# Swapping side chains on a minibinder for a CGCGG family protein

The target is a CGCGG family rSAM-modified RiPP protein from Bacillaceae: MKQDQSWSASLEHGEYAHDQALVIQHSIEAVDETATGTYVNLVTPNEFGNPEEYLTEVLIEKFGSSINVQYKDECGCGGHVLRVYK

The starting minibinder is: SPSPKEAYRAFREFAYEEFRRRAEALGRKGPTELGQTLEQNEEAYRLFRERYRGEIPEEARRFIERKIDLL

Predicted starting complex, target first:
């Protein structure tokens, strides 16, 4: 497990902005790498809008009750922020 | 001059490129290597302010600082 502090995964720019499947894949990887008792902010592309519409259900299906998902930043001005507590 | 939201978007892109370059220099790829702790975000913000000294209006600076505090 590489991250033992709460952190933000930057999934909003470059190739992420054009590849929602990659955003989903790397979100799963980021949550997997997040230590129990910490959280990760999944910062997702403005181009795909609200991550609760495409990402939350996948994370809940994958990780079940081990996570709690909270949409933190609705403005989208620097990316949307979906926080996953582990 | 940029709006607060435009400045924050520029900061986020600046931070992404900074950490992408560091990850490439180490031969690493993946979301963990491209991500930041709060401390690293604050470091990226200091670099951003230095790079664009005098170009970030006070209102935009305060907006960026509030957004970083939410992370």
């Amino acid at each position: 497990m590489k991250q033992d502090q709460s952190w933000s995964a930057s999934l909003e720019h470059g190739e992420y902005a054009h590849d929602q499947a990659l955003v989903i894949q790397h979100s799963i990887e980021a949550v997997d790498e997040t230590a129990t008792g910490t959280y990760v902010n999944l910062v997702t592309p403005n181009e795909f809008g609200n991550p609760e519409e495409y990402l939350t259900e996948v994370l809940i299906e994958k990780f079940g009750s081990s996570i709690n998902v909270q949409y933190k930043d609705e403005c989208g001005c620097g990316g949307h922020v979906l926080r996953v507590y582990k | 001059s940029p709006s607060p939201k435009e400045a924050y978007r520029a900061f986020r892109e600046f931070a992404y490129e900074e950490f992408r370059r560091r990850a490439e220099a180490l031969g690493r790829k993946g979301p963990t290597e491209l991500g930041q702790t709060l401390e690293q975000n604050e470091e990226a913000y200091r670099l951003f302010r230095e790079r664009y000294r005098g170009e970030i209006p006070e209102e935009a600076r305060r907006f960026i600082e509030r957004k970083i505090d939410l992370l």

All structures and binding changes here are computed predictions, not measurements.

## Step 1: R9->N, Y16->M, L34->D, T37->S

What is the net effect on binding when the starting design, our first reference, takes these four swaps? A large predicted loss, so the reference stays.

In the binder's first helix, R9 rests against target C77 and Y16 against target H13. Binder loop residue L34 grazes target S10 and Y16, while T37 brushes target Q5, S6 and W7. The variant cannot be placed reliably, leaving its contacts unknown.

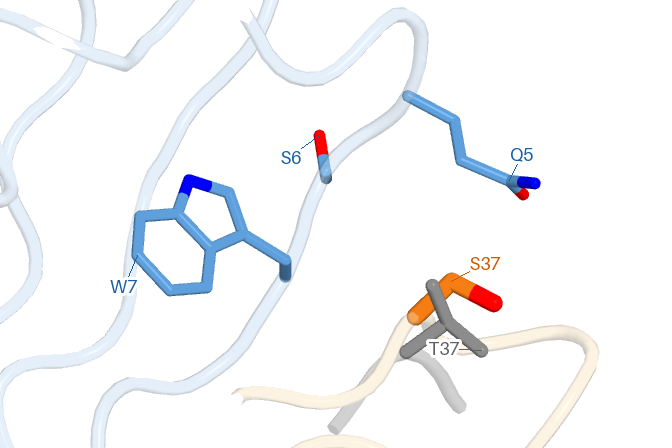
T37->S beside target Q5, S6 and W7, with the old side chain gray, the new one orange and target residues blue. These views use one predicted model apiece and draw its polar contacts as dashes; only those that persist from model to model count as bonds in the text.

## Step 2: Y16->F, N41->L

How do Y16->F and N41->L alter the way the binder recognises the target? Predicted recognition worsens sharply, and neither is kept.

Binder Y16, which lies against target H13, loses only its hydroxyl. Binder N41, lightly touching target S8 from the second helix, turns hydrophobic. Either polar group might matter, but no dependable complex emerges to show which.

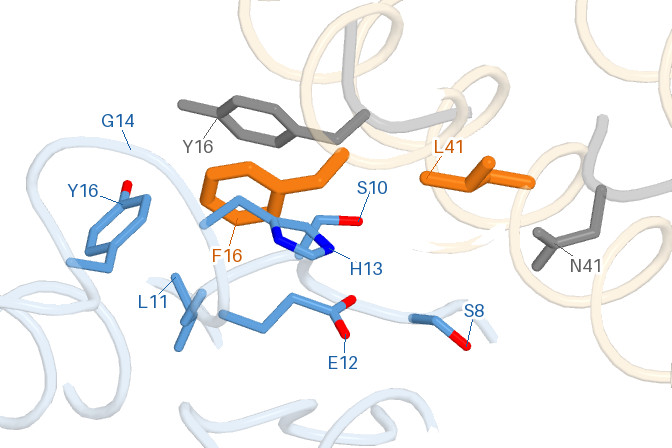
Y16->F and N41->L, laid onto the reference pose, near target S8, S10 and H13.

## Step 3: Q36->M, K67->Q

Does binding get worse or better with Q36->M and K67->Q? Much worse, the prediction says, so the reference holds.

Binder Q36 pairs its backbone with that of target S8 and hydrogen-bonds to target S10. Binder K67, in the third helix, forms a salt bridge with target D73. The swaps remove an amide and a charge, but the variant's position is uncertain and neither can be singled out.

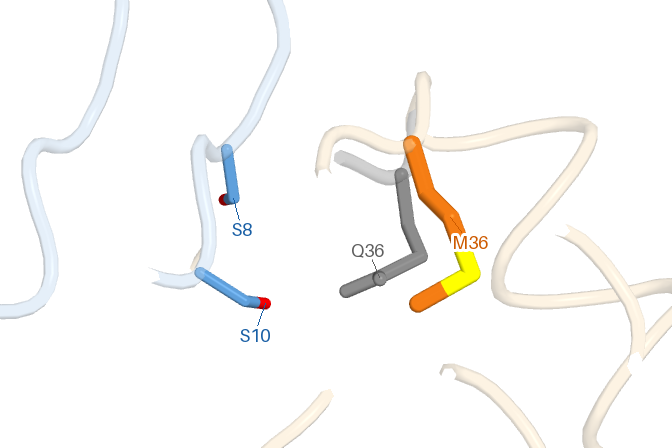
Q36->M beside target S8 and S10.

## Step 4: L34->I, T37->V, L38->Y, K67->R

Will the target be bound less tightly after these swaps? Yes, far less tightly by prediction, and all are dropped.

Binder L34, T37 and L38 only skim the target, around its W7 to S10 strand. Arginine preserves the charge that binder K67 offers target D73. These contacts do not explain the loss, and the new ones cannot be trusted.

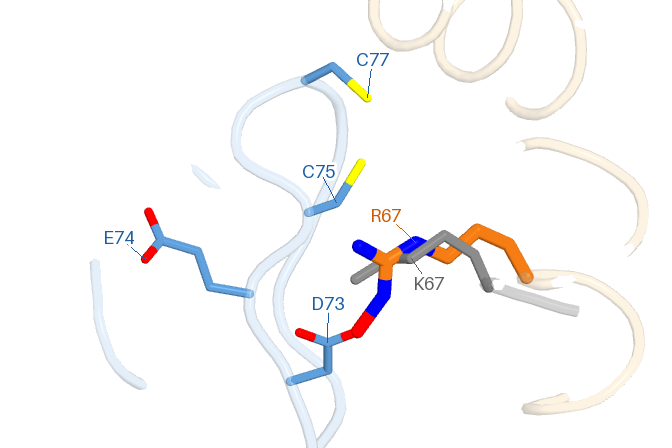
K67->R near target D73, E74, C75 and C77.

## Step 5: A25->E, T32->S, L34->V, K67->Q

What would you expect these swaps to do to the strength of binding, if anything? They are predicted to strengthen it, and this variant becomes the reference.

Where binder L34 only grazed, V34 hydrogen-bonds backbone to backbone with target S10 and packs against target Y16. Valine favors extended backbones, which may suit pairing with a strand. Binder S32 trades threonine's packing against target K2 and Q3 for light touches on Q3, W7 and E33. Binder position 25 makes no lasting contact before or after, and Q67 gives up the salt bridge to target D73, which thus appears dispensable.

Elsewhere, binder R12 leaves target G78, gaining hydrogen bonds to target S10 and H13 and packing against V43, while binder L71 slips off target V81. The credit belongs to the swaps as a group.

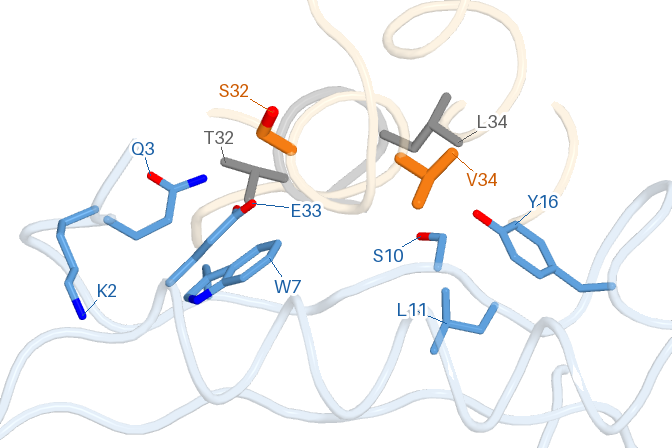
T32->S and L34->V among target Q3, W7, S10, Y16 and E33.

## Step 6: E13->G, S32->W, V34->F, Q36->V

What is the net effect of making these swaps in the new reference? A large loss in computed binding, so none carries forward.

Glycine removes the side chain that binder E13 lays against target H13. Bulky rings at binder positions 32 and 34 could crowd the loop, where V34 and Q36 pair with target S10 and S8. That is only an inference, since the variant finds no clear placement.

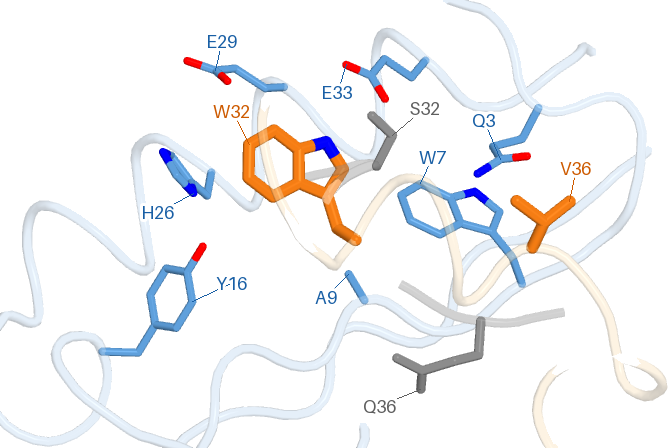
S32->W and Q36->V, laid onto the reference pose, near target Q3, W7, A9 and E33.

## Step 7: F19->A, P31->Q

How do F19->A and P31->Q alter recognition of the target? Predicted recognition improves greatly, and both swaps join the reference.

Binder P31 sits against H26, E29 and A30 of a target helix. Q31 keeps the packing with target H26 and A30, reaches W7, hydrogen-bonds to H26 and makes a backbone hydrogen bond to E33. Binder V34 meanwhile loses a backbone hydrogen bond to target S10.

Unlike proline, glutamine offers a backbone NH and a polar side chain, which plausibly suit this partly polar surface. Binder position 19 has no stable target contact either way, although an indirect contribution from alanine remains possible.

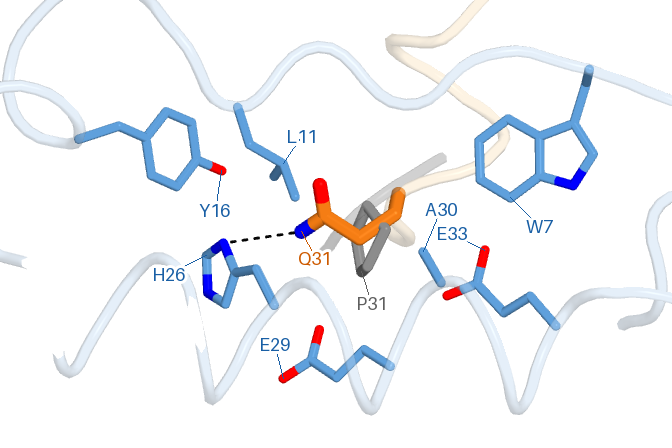
P31->Q among target W7, H26, E29, A30 and E33.

## Step 8: R12->Y, G35->A, Q36->L, L38->N

Is binding worse or better with this set? Far worse, as modelled, and the reference is unchanged.

Binder R12 forms a salt bridge with target E12, besides engaging S10, H13 and V43. Tyrosine cannot supply that charge. The other swaps alter binder residues running alongside target S6 to S10, and without a credible complex they remain suspects too.

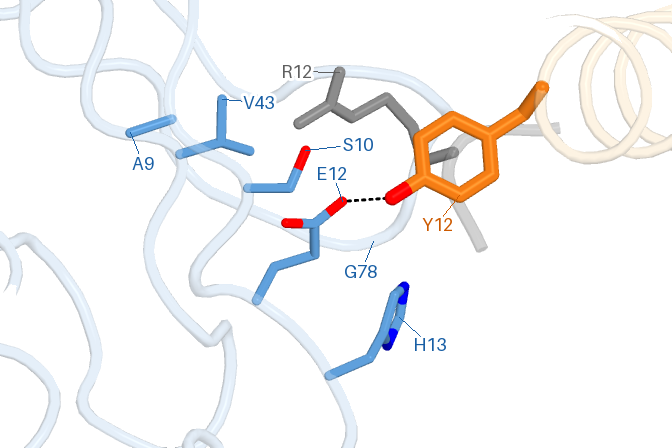
R12->Y near target S10, E12, H13 and V43.

## Step 9: R12->L, E13->K, Q67->N, L71->A

Will the target be held less tightly after these swaps? Yes, much less tightly in the prediction, so they are set aside.

Leucine cannot reproduce binder R12's salt bridge to target E12, and E13->K reverses a charge beside target H13. Alanine shortens binder L71, which in this reference again meets target V81, while binder Q67 only brushes target D73 and C77. Several losses may add up, though the new arrangement is unresolved.

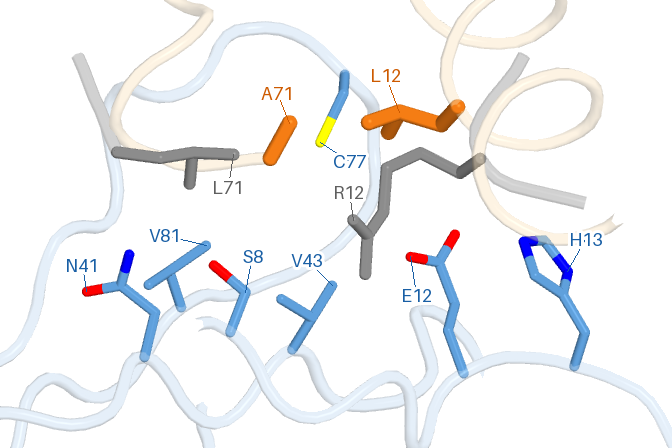
R12->L and L71->A with target E12, H13, V43 and V81.

## Step 10: Q31->P, Q36->M

What should Q31->P and Q36->M do to binding strength? They are predicted to weaken it greatly, and the reference stands.

Binder P31 returns to target H26, E29 and A30, without glutamine's hydrogen bonds or its contact with target W7. Binder S32 loses its backbone bond to target E33, and binder Y16 leaves target S10, although binder R9 gains target C77. Binder M36 keeps the backbone pairing with target S8. The visible damage points toward proline, but does not clear methionine.

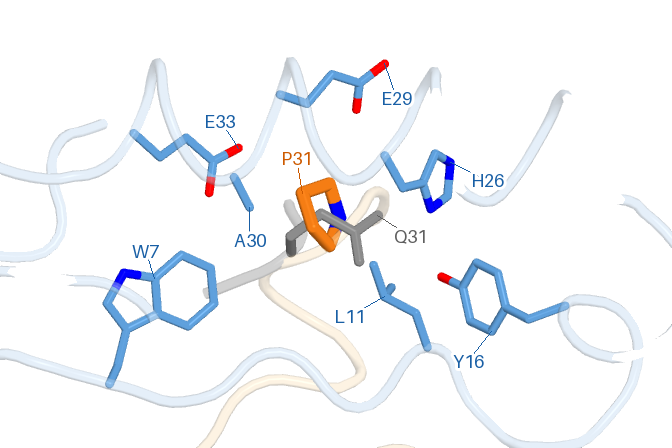
Q31->P beside target W7, H26, E29, A30 and E33.

## Step 11: R12->K, E13->D, S32->G, Q36->L

Where does binding end up, on balance, with these swaps? At a large predicted loss, and none is retained.

Lysine keeps binder R12's charge but lacks its broad hydrogen-bonding head, and aspartate shortens binder E13's reach toward target H13. Binder S32 now packs against target Q3 and W7 and hydrogen-bonds to E33, so glycine may loosen that hold. With binder Q36 also changed and no reliable structure, the cause stays open.

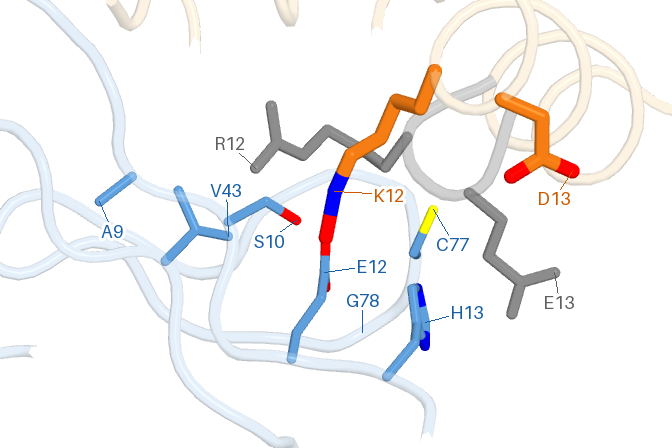
R12->K and E13->D near target S10, E12, H13 and V43.

## Step 12: E13->R, Q36->T, F63->L, L70->F

How does recognition respond to this combination? It is predicted to worsen severely, so we keep the reference.

In the binder's third helix, F63 leans on target C77 and L70 makes a backbone hydrogen bond to target R83. Reshaping both might shift that helix. Binder E13 and Q36, partners of target H13 and S8, change too, and where the variant sits is unclear.

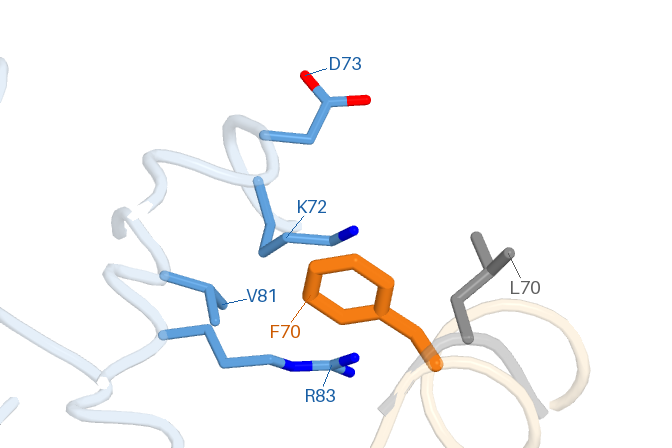
L70->F near target K72, D73, V81 and R83.

## Step 13: K5->L, R12->Q, Q36->F, T37->L

Does this variant bind worse or better? Much worse, by computation, and it is discarded.

Binder K5 lies against target C77, while Q36 and T37 follow the target around W7 and S8; all become hydrophobic. Glutamine at binder position 12 can hydrogen-bond but cannot form the salt bridge to target E12. That may contribute, though no convincing complex is available to check.

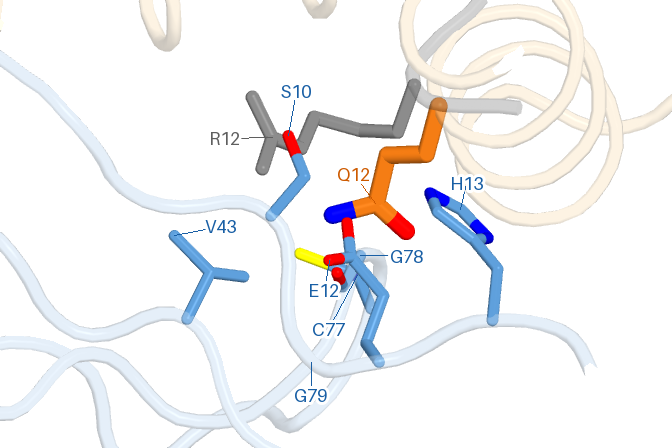
R12->Q, laid onto the reference pose, near target S10, E12, H13 and V43.

## Step 14: R9->K, Y16->D, Q31->D, L71->V

Will these swaps loosen the hold on the target? Yes, the predicted hold is far looser, and the reference remains.

Aspartate strips away binder Y16's ring, which covers target S10 and H13. At binder position 31 it brings negative charge near target E33, possibly causing repulsion. Binder R9 makes only glancing contacts, and valine shortens L71 beside target V81. The resulting geometry is too uncertain to read.

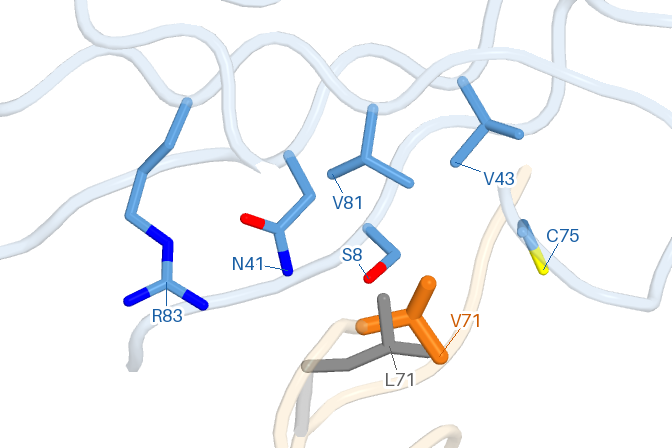
L71->V among target N41, V43, V81 and R83.

## Step 15: Y16->F, Q31->P

What would you expect of binding strength with Y16->F and Q31->P? A steep predicted fall, so both are left behind.

Binder F16 still meets target S10 and H13 and adds target Y16. Binder R20 gains a salt bridge to target E15, and binder V34 pairs with target S10. Yet P31 again forfeits glutamine's hydrogen bonds, binder S32 loses target W7 and its backbone bond to target E33, and binder R12 leaves target V43. The added contacts apparently cannot compensate.

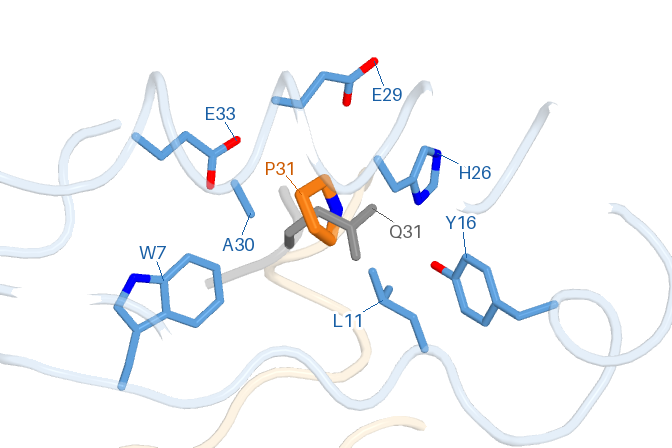
Q31->P with target W7, H26, A30 and E33.

## Step 16: Y8->E, R9->L, G30->D, T37->I

What is the net effect of this set on binding? A heavy modelled loss, leaving the reference in place.

Binder Y8 lies over target C77 and G78, a small-residue loop that plausibly suits a flat ring better than glutamate. Binder G30 grazes target E33, which could repel aspartate, while binder R9 and T37 touch only lightly. With no settled placement, these remain hypotheses.

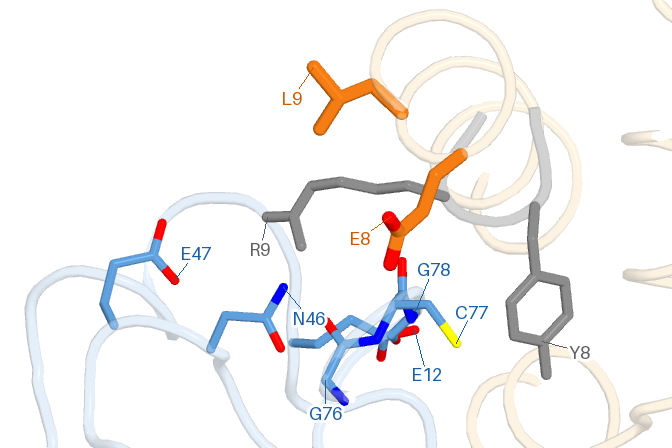
R9->L and Y8->E, laid onto the reference pose, near target E12, E47, C77 and G78.

## Step 17: K5->L, R9->E, R12->M, Q31->Y

How do these swaps change recognition? It deteriorates greatly in the prediction, and none is adopted.

The binder's first helix sheds positive charges, including the partner of target E12, and gains an acid near target E12 and E47. Tyrosine may also fit poorly where binder Q31 nestles against target W7 and H26. The variant's own contacts cannot be established.

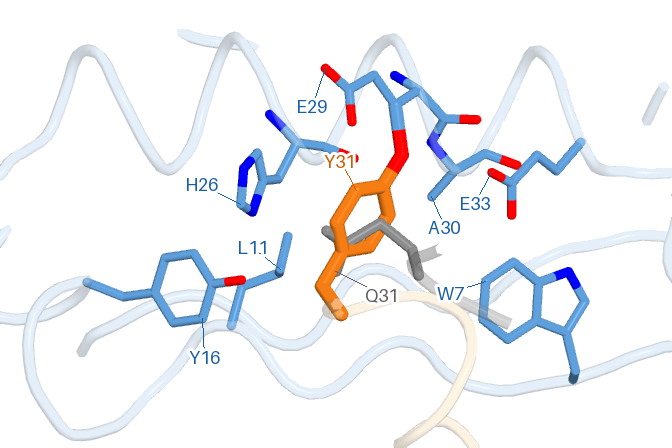
Q31->Y among target W7, H26, A30 and E33.

## Step 18: R12->V, G35->R

Is binding worse or better with R12->V and G35->R? Predicted binding is far worse, so the reference stays.

Valine lacks the reach and charge that binder R12 brings to target E12. Binder G35 passes close to target W7, S8 and S10, where arginine might not find room. Either could explain why no well-defined complex appears.

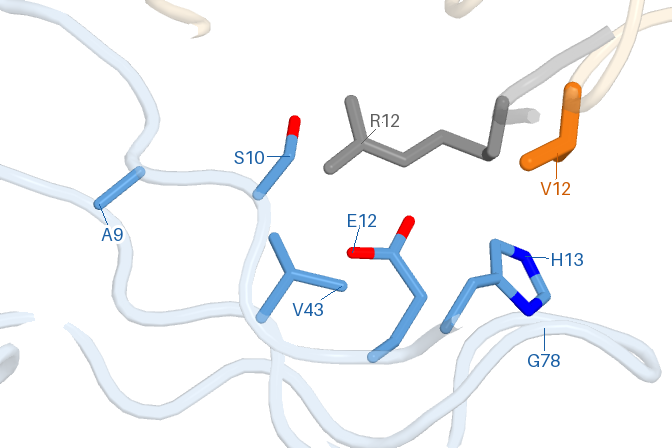
R12->V near target S10, E12, H13 and V43.

## Step 19: Y16->F, Q36->M

Will the target be bound less tightly after Y16->F and Q36->M? Yes, far less tightly as computed, and neither is kept.

Binder F16 retains target S10 and H13, M36 retains the backbone bond to target S8, and binder Y8 even gains target C75. The contacts do not explain this loss. Each of these swaps accompanies Q31->P in an earlier step, so those losses cannot be pinned on proline alone.

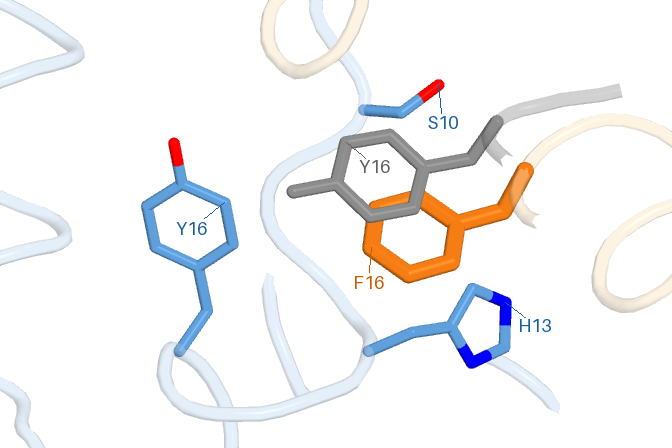
Binder Y16->F beside target S10, H13 and Y16.

## What this target wants from a binder

The best design comes from step 7 and carries F19->A, A25->E, P31->Q, T32->S, L34->V and K67->Q. It has a confidently modelled interface and is predicted to bind far better than the start.

Its sequence is: SPSPKEAYRAFREFAYEEARRRAEELGRKGQSEVGQTLEQNEEAYRLFRERYRGEIPEEARRFIERQIDLL

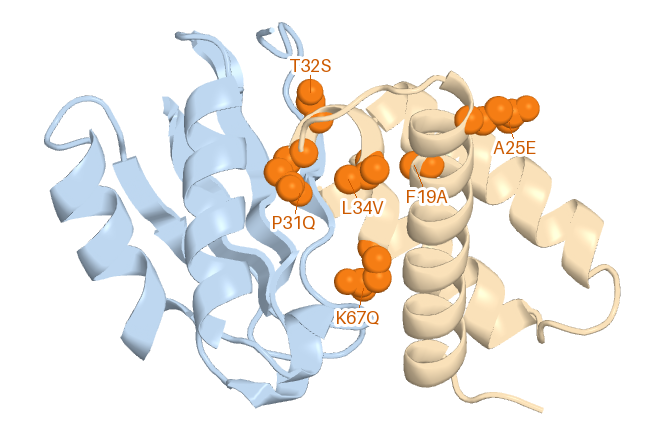
The whole final complex, with the target pale blue, the binder pale orange and side chains that differ from the start as orange spheres.

The predictions favor a binder loop that hydrogen-bonds to both a target helix and a target strand. Glutamine at 31 and a small polar serine at 32 engage the patch around target W7, H26 and E33, while binder Q36 pairs with the backbone of target S8, with valine nearby at binder position 34.

On the binder's first helix, they favor arginine at 12 for target S10, E12, H13 and V43, with binder E13 and Y16 against target H13. Binder K5 and the aromatic Y8 and F63 gather around target C77. At the binder's end, L70 and L71 make backbone hydrogen bonds to target R83 and Y39 respectively, and L71 gives target V81 a hydrophobic partner. A salt bridge to target D73 seems optional.

The predictions argue against replacing binder R12, Y16 or Q36, even conservatively, and against proline at 31, bulky side chains in the loop or added acids facing target E12 and E33. Because every swap comes with others, these preferences are inferences from combinations.